# Fitting a nanobody to the helical face of a DUF1318 protein

A helical surface that mixes hydrophobic side chains with amides and charges sets a binder two tasks: it must cover the nonpolar atoms, and it must compensate the polar groups that lose water along the way. The site considered here, on a DUF1318 domain-containing protein from Enterobacterales, poses this problem to a nanobody.

Target sequence: MKIQLAVILVALSLFSGNGWALTLNEARTQGRVGETLNGYLVALQTDAETQALVSEINKARSASYQQLAESNNIPPDEVAKMAGQKLVARAKPGEYVQGINGKWLRK

Starting nanobody: QLQLVESGGGLVQAGGSMRLSCAASGSVKNYLMGWHRQAPGKQRELVAAIDAGLIEYDDSVKGRFTISRDNTKNTVYLQMNSLKVEDTAVYYCARFEMDGGNQFLRWGQGTQVTVSS

All structures and outcomes below are computed predictions, assessed at the interface rather than measured. Numbering runs sequentially along each chain and follows no antibody convention. Each round makes a substitution in the baseline, the best design so far.

## Round 1: E56Q

The change is E56Q, in CDR2, and the predicted effect is a much tighter hold on the target. The original glutamate rests against target Q85. Glutamine keeps that contact, adds a hydrogen bond to Q85 and reaches target L37. An amide can donate as well as accept hydrogen bonds, and it costs less to remove from water than a carboxylate, which may explain the gain. E56Q enters the baseline.

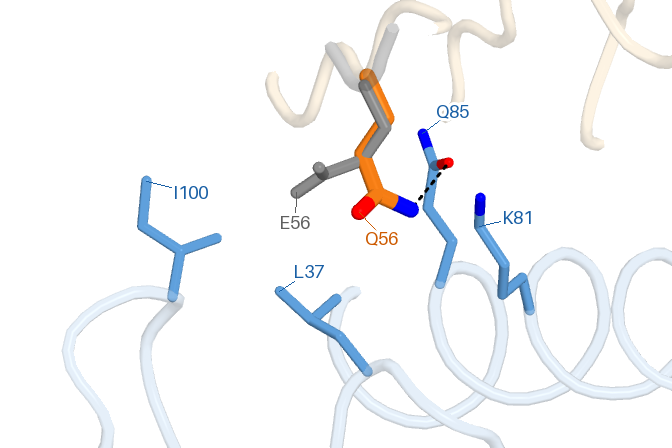
E56Q beside target L37, K81, Q85 and I100, with the old side chain in gray, the new one in orange and target residues in blue. Throughout, dashed lines are the polar contacts of just the one model drawn; the discussion ignores those that don't recur across predictions.

## Round 2: F96L

Incorporating F96L, in CDR3, is expected to reduce affinity sharply. The phenylalanine lies on a nonpolar patch formed by target L68, M82 and A83. With leucine, no reliable binding arrangement emerges, so new contacts cannot be assigned. Hydrophobicity alone seems insufficient here, and F96 stays.

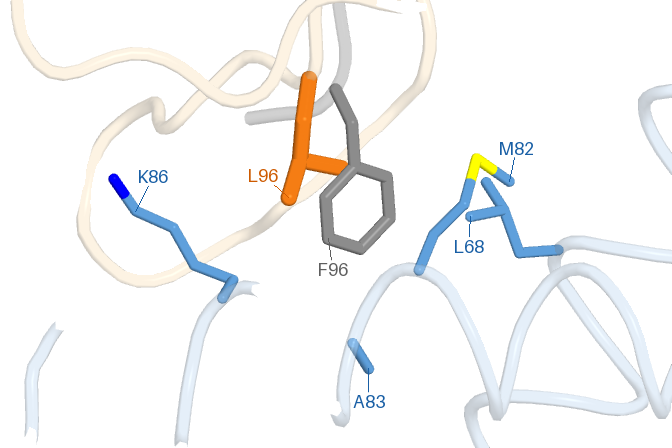
F96L laid onto the baseline's pose, with target L68, M82, A83 and K86.

## Round 3: F104V

Versus the baseline, the F104V variant is predicted to be the stronger binder. Both side chains at this CDR3 position only graze target L68, so direct contacts do not explain the improvement. The smaller, β-branched valine may favor a useful loop shape. F104V is carried forward with E56Q.

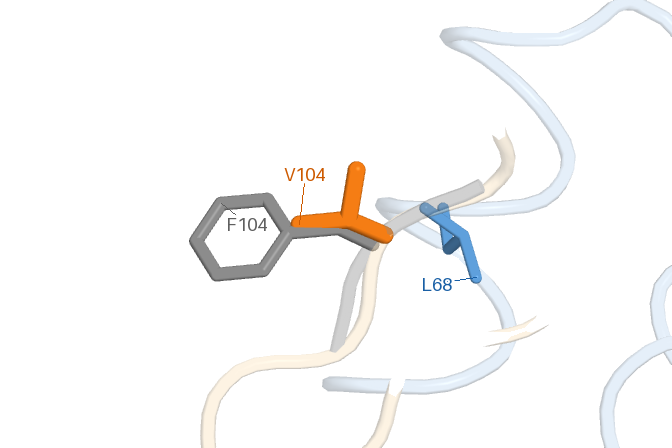
F104V beside target L68.

## Round 4: D51N

With D51N, in CDR2, the modelled hold becomes much looser. In the current baseline, the aspartate lies against target K86 and forms a salt bridge with it. Asparagine has nearly the same shape but no charge, and the variant cannot be placed on the target with confidence. The charge therefore appears important, and D51 is retained.

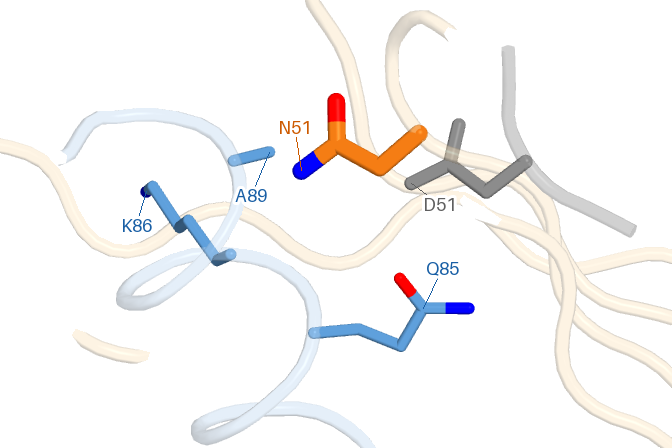
D51N near target Q85, K86 and A89.

## Round 5: V104G

Introducing V104G is predicted to cut affinity substantially. Glycine, like valine, makes only marginal contact with target L68, but the interface suffers elsewhere. Binder D51 loses its packing and salt bridge with target K86, and binder L105 leaves target L68. Glycine's flexibility may unsettle CDR3, with valine supporting the loop better than either glycine or bulky phenylalanine. V104 remains.

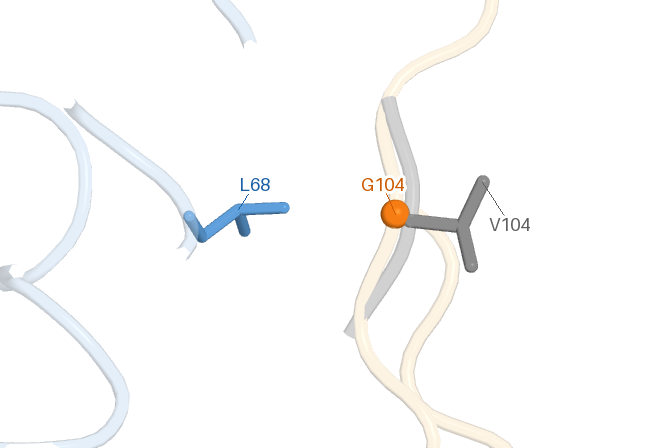
V104G beside target L68.

## Round 6: L105D

Compared with the baseline, L105D is expected to be a far weaker binder. This CDR3 leucine sits against target L68, N72 and M82, whereas the aspartate variant yields no dependable complex. Burying a carboxylate beside leucine and methionine would probably strip away its water without supplying a countercharge. The baseline keeps L105.

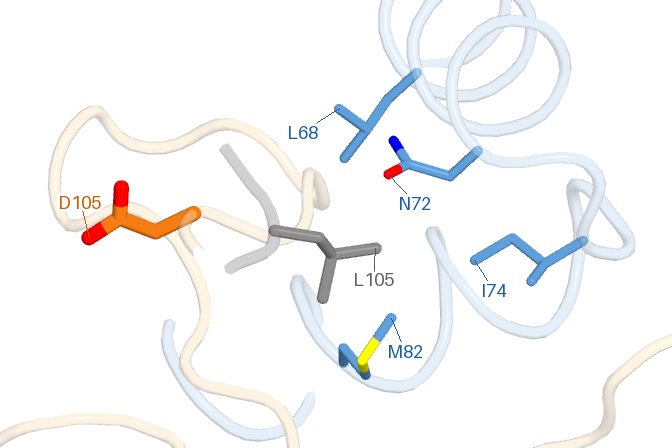
L105D superimposed on the baseline's pose, with target L68, N72, I74 and M82.

## Round 7: D51L

The substitution D51L greatly loosens the predicted hold. Leucine could in principle lie along the carbon chain of target K86, but it cannot replace the aspartate's salt bridge, and the variant's binding mode is uncertain. Since polar and nonpolar neutral replacements both fare badly, loss of charge is the simplest interpretation. D51 stays.

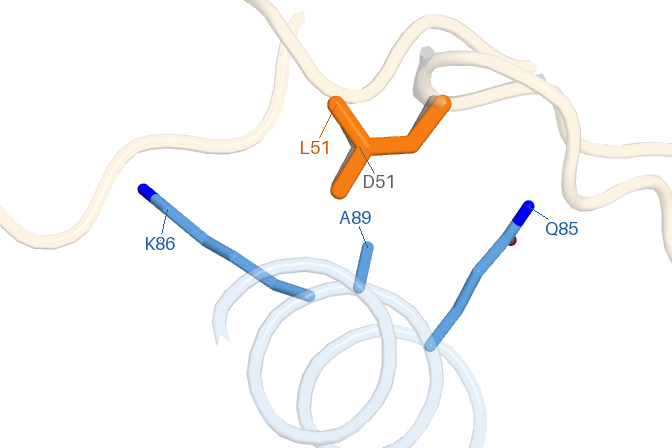
D51L near target Q85, K86 and A89.

## Round 8: I55Q

Incorporating I55Q, in CDR2, leaves computed affinity about the same. Isoleucine only brushes target Q85 and I100, and glutamine finds no lasting contact. Nearby, binder A49 loses a backbone hydrogen bond with target Q85, while binder L54 and Q56 separate from target V88 and L37, respectively. These contacts apparently contribute little on balance. The substitution is not adopted.

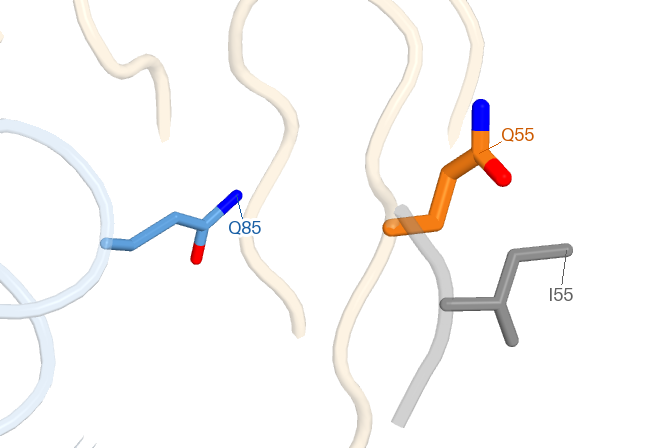
I55Q beside target Q85.

## Round 9: L54M

Versus the baseline, L54M is predicted to bind about equally well. Both residues at this CDR2 position touch target Q85 and make a backbone hydrogen bond with it, but methionine exchanges target V88 for L37. Binder L46, A49 and Q56 lose interactions with target M82, Q85 and L37, respectively. This edge of the site seems to tolerate some rearrangement, and the baseline keeps L54.

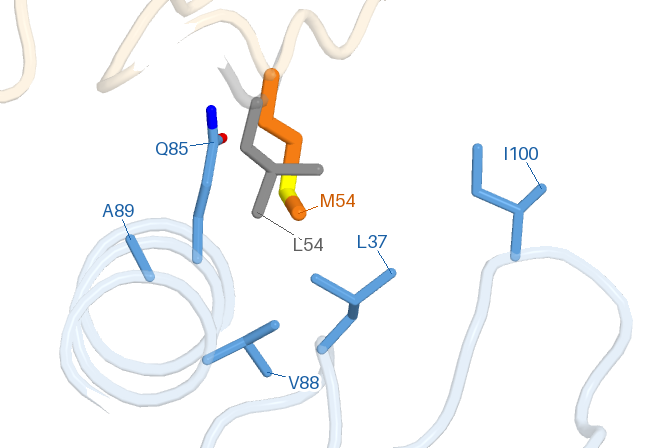
L54M among target L37, Q85, V88, A89 and I100.

## Round 10: F96G

The change is F96G, and the modelled hold is far looser. Glycine removes the whole side chain that covers target M82 and A83 in this baseline, and no convincing complex results. An unfilled space and a more flexible backbone could both contribute. F96 is retained.

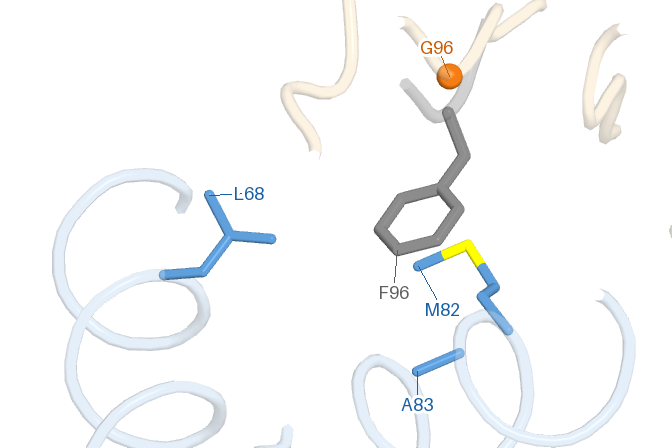
F96G laid onto the baseline's pose, with target L68, M82 and A83.

## Round 11: G101L

Introducing G101L, in CDR3, is expected to boost affinity. Glycine has no persistent contact with the target, whereas leucine lies against target A60, R61 and S64 and makes a backbone hydrogen bond with S64. Binder Q103 also gains a hydrogen bond to that serine, and binder F96 regains contact with target L68, although binder Q56 slips away from target L37.

The leucine probably helps both by covering additional helix surface and by settling the surrounding loop. G101L joins E56Q+F104V in the baseline.

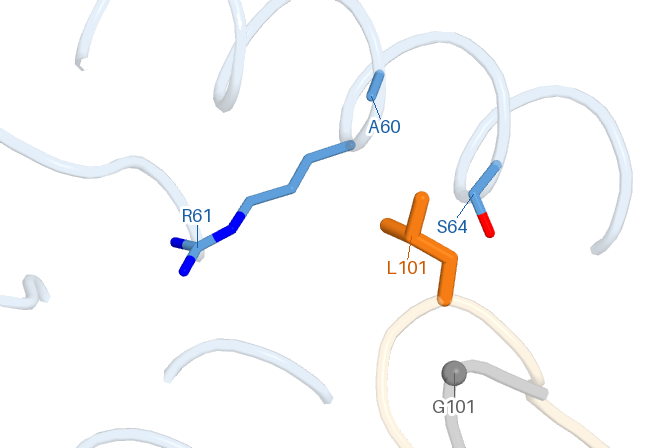
G101L beside target A60, R61 and S64.

## Round 12: M98W

Against this baseline, M98W is predicted to be a much weaker binder. The CDR3 methionine touches target A83, K86 and L87 and makes a backbone hydrogen bond with R90. Tryptophan loses A83, and the hydrogen bond moves to K86. Binder N30 and D51 switch their polar interactions from target K86 to R90, while binder Q103 gains contact with target L68. The rigid indole seems to force a poorer fit than the flexible methionine allows. M98 stays.

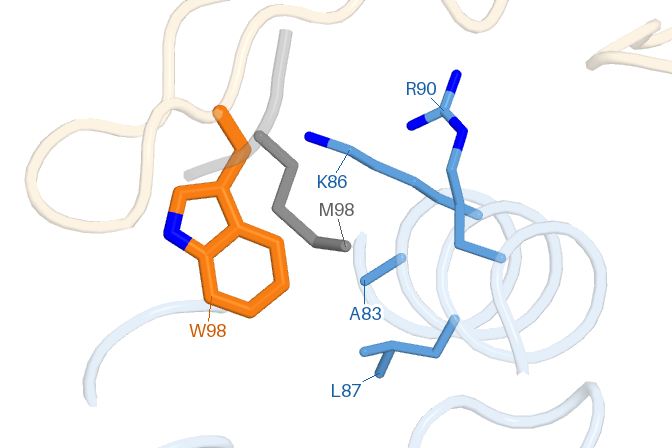
M98W among target A83, K86, L87 and R90.

## Round 13: Q103F

With Q103F, in CDR3, the computed hold is looser. Glutamine hydrogen-bonds to target S64 and rests against Y65. Phenylalanine spreads over target S64, Y65 and L68, and binder M98 gains packing against target R90. However, the ring cannot supply the hydrogen bond, and binder L101 also loses its backbone bond with S64. The added packing apparently fails to repay these polar losses, so Q103 remains.

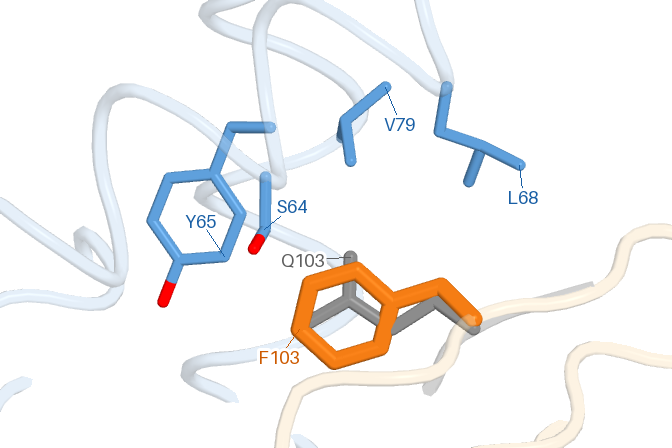
Q103F among target S64, Y65, L68 and V79.

## Round 14: A49L

Incorporating A49L, in CDR2, is not expected to alter affinity appreciably. Alanine scarcely reaches target Q85 in this baseline, while leucine contacts both M82 and Q85. Binder Q56 meanwhile shifts its packing from target Q85 to L37. The larger side chain may simply redistribute contact among neighbors, and it is not carried forward.

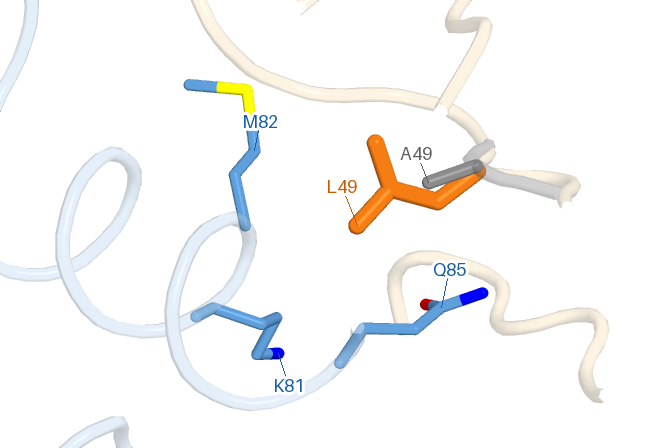
A49L near target K81, M82 and Q85.

## Round 15: N30D

Versus the baseline, the CDR1 variant N30D is predicted to be about as good a binder. Either residue makes a backbone hydrogen bond with target K86, and the new carboxylate forms no salt bridge. A negative charge near a lysine evidently does not guarantee a benefit. N30 is kept.

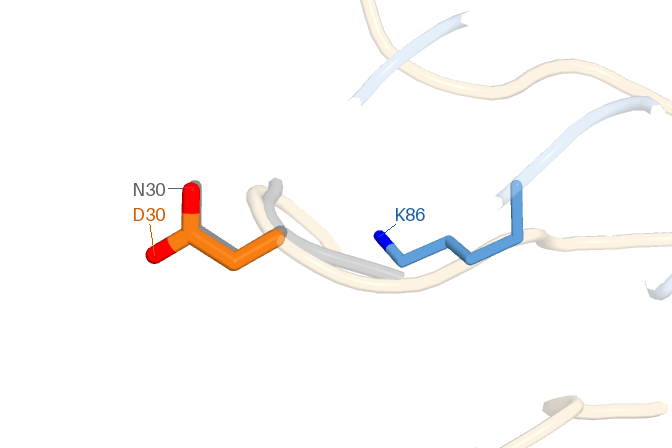
N30D beside target K86.

## Round 16: L105W

The change is L105W, and the predicted hold is much looser. Tryptophan keeps the leucine's contacts with target N72 and M82 but trades L68 for I74 and V79. Binder R44 gains a backbone hydrogen bond with target N73, and binder A49 and Q103 gain packing. In exchange, binder N30 and D51 lose interactions with target K86, and binder L46 loses packing against target E78. The large ring may push the nanobody out of its preferred seating. L105 stays.

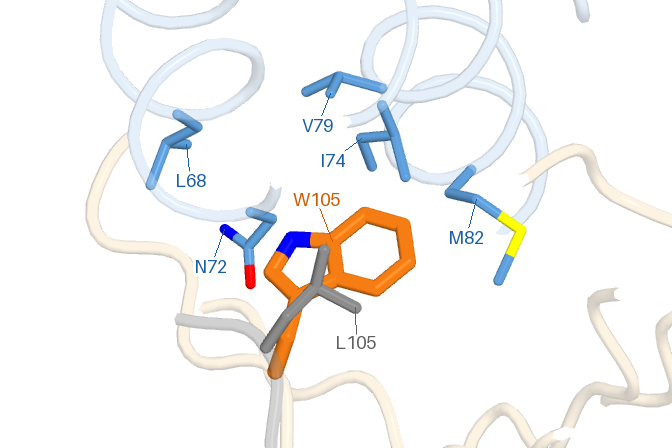
L105W among target L68, N72, I74, V79 and M82.

## Round 17: F96M

Introducing F96M is expected to reduce affinity greatly. Methionine is nonpolar and fairly large, yet the variant has no well-defined placement on the target. A flexible chain probably cannot reproduce the flat surface that phenylalanine presents to target L68, M82 and A83. The baseline is unchanged.

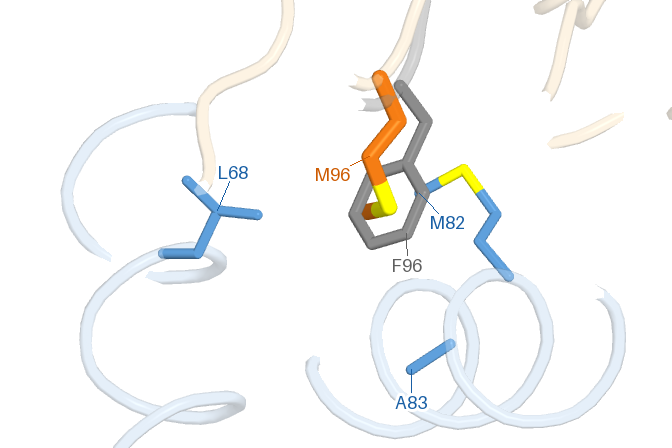
F96M superimposed on the baseline's pose, with target L68, M82 and A83.

## Round 18: F96A

Compared with the baseline, F96A is predicted to bind far more weakly. Again, no trustworthy complex emerges. A methyl group is presumably too small to span target L68, M82 and A83 as the ring does, and F96 is retained.

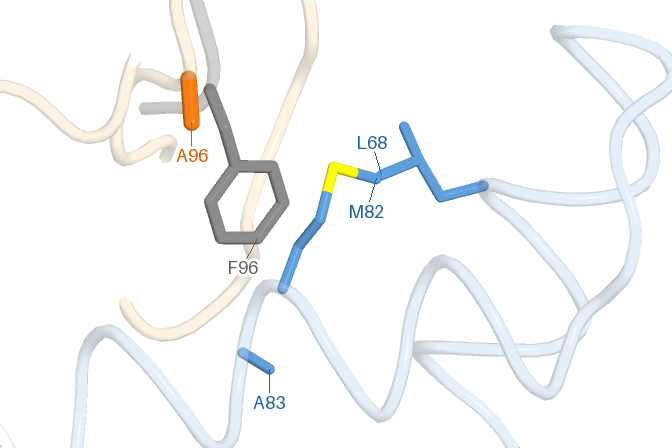
F96A laid onto the baseline's pose, with target L68, M82 and A83.

## The E56Q+G101L+F104V design

The best design of the series carries E56Q+G101L+F104V. It is predicted to bind far better than the starting nanobody, and its interface is modelled with confidence.

Final nanobody: QLQLVESGGGLVQAGGSMRLSCAASGSVKNYLMGWHRQAPGKQRELVAAIDAGLIQYDDSVKGRFTISRDNTKNTVYLQMNSLKVEDTAVYYCARFEMDGLNQVLRWGQGTQVTVSS

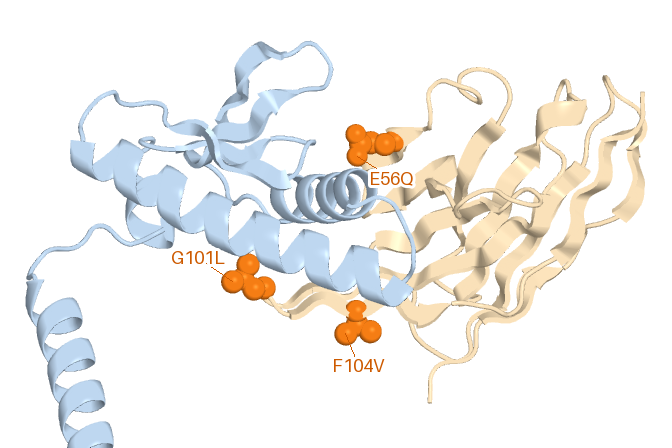
The whole complex, with the target in pale blue, the binder in pale orange and the side chains of E56Q+G101L+F104V as orange spheres.

## What this target wants from a binder

The predictions favor a closely fitted hydrophobic center. Binder F96 and L105 cover the patch around target L68 and M82, while flexible M98 lies along target A83, K86 and L87. Framework residues extend this surface, including binder H36 and L46 against target M82, though their importance is untested.

Around the center, the predictions favor specific polar partners: a negative charge at binder position 51 for target K86, a neutral amide at 56 for target Q85, and a hydrogen-bonding side chain at 103 for target S64. In CDR3, leucine at 101 extends coverage along the target helix, and valine is the best residue tried at 104, probably through its effect on the loop. The substitutions tried at binder positions 30, 49, 54 and 55 make little difference.

The changes to avoid, by these predictions, are replacing the binder's ring at 96 with a smaller or more flexible group, neutralizing 51, placing aspartate at 105, and putting glycine at 104. Added aromatic bulk at 98, 103 or 105 is also disfavored, since in each case the new contacts come at the expense of existing ones.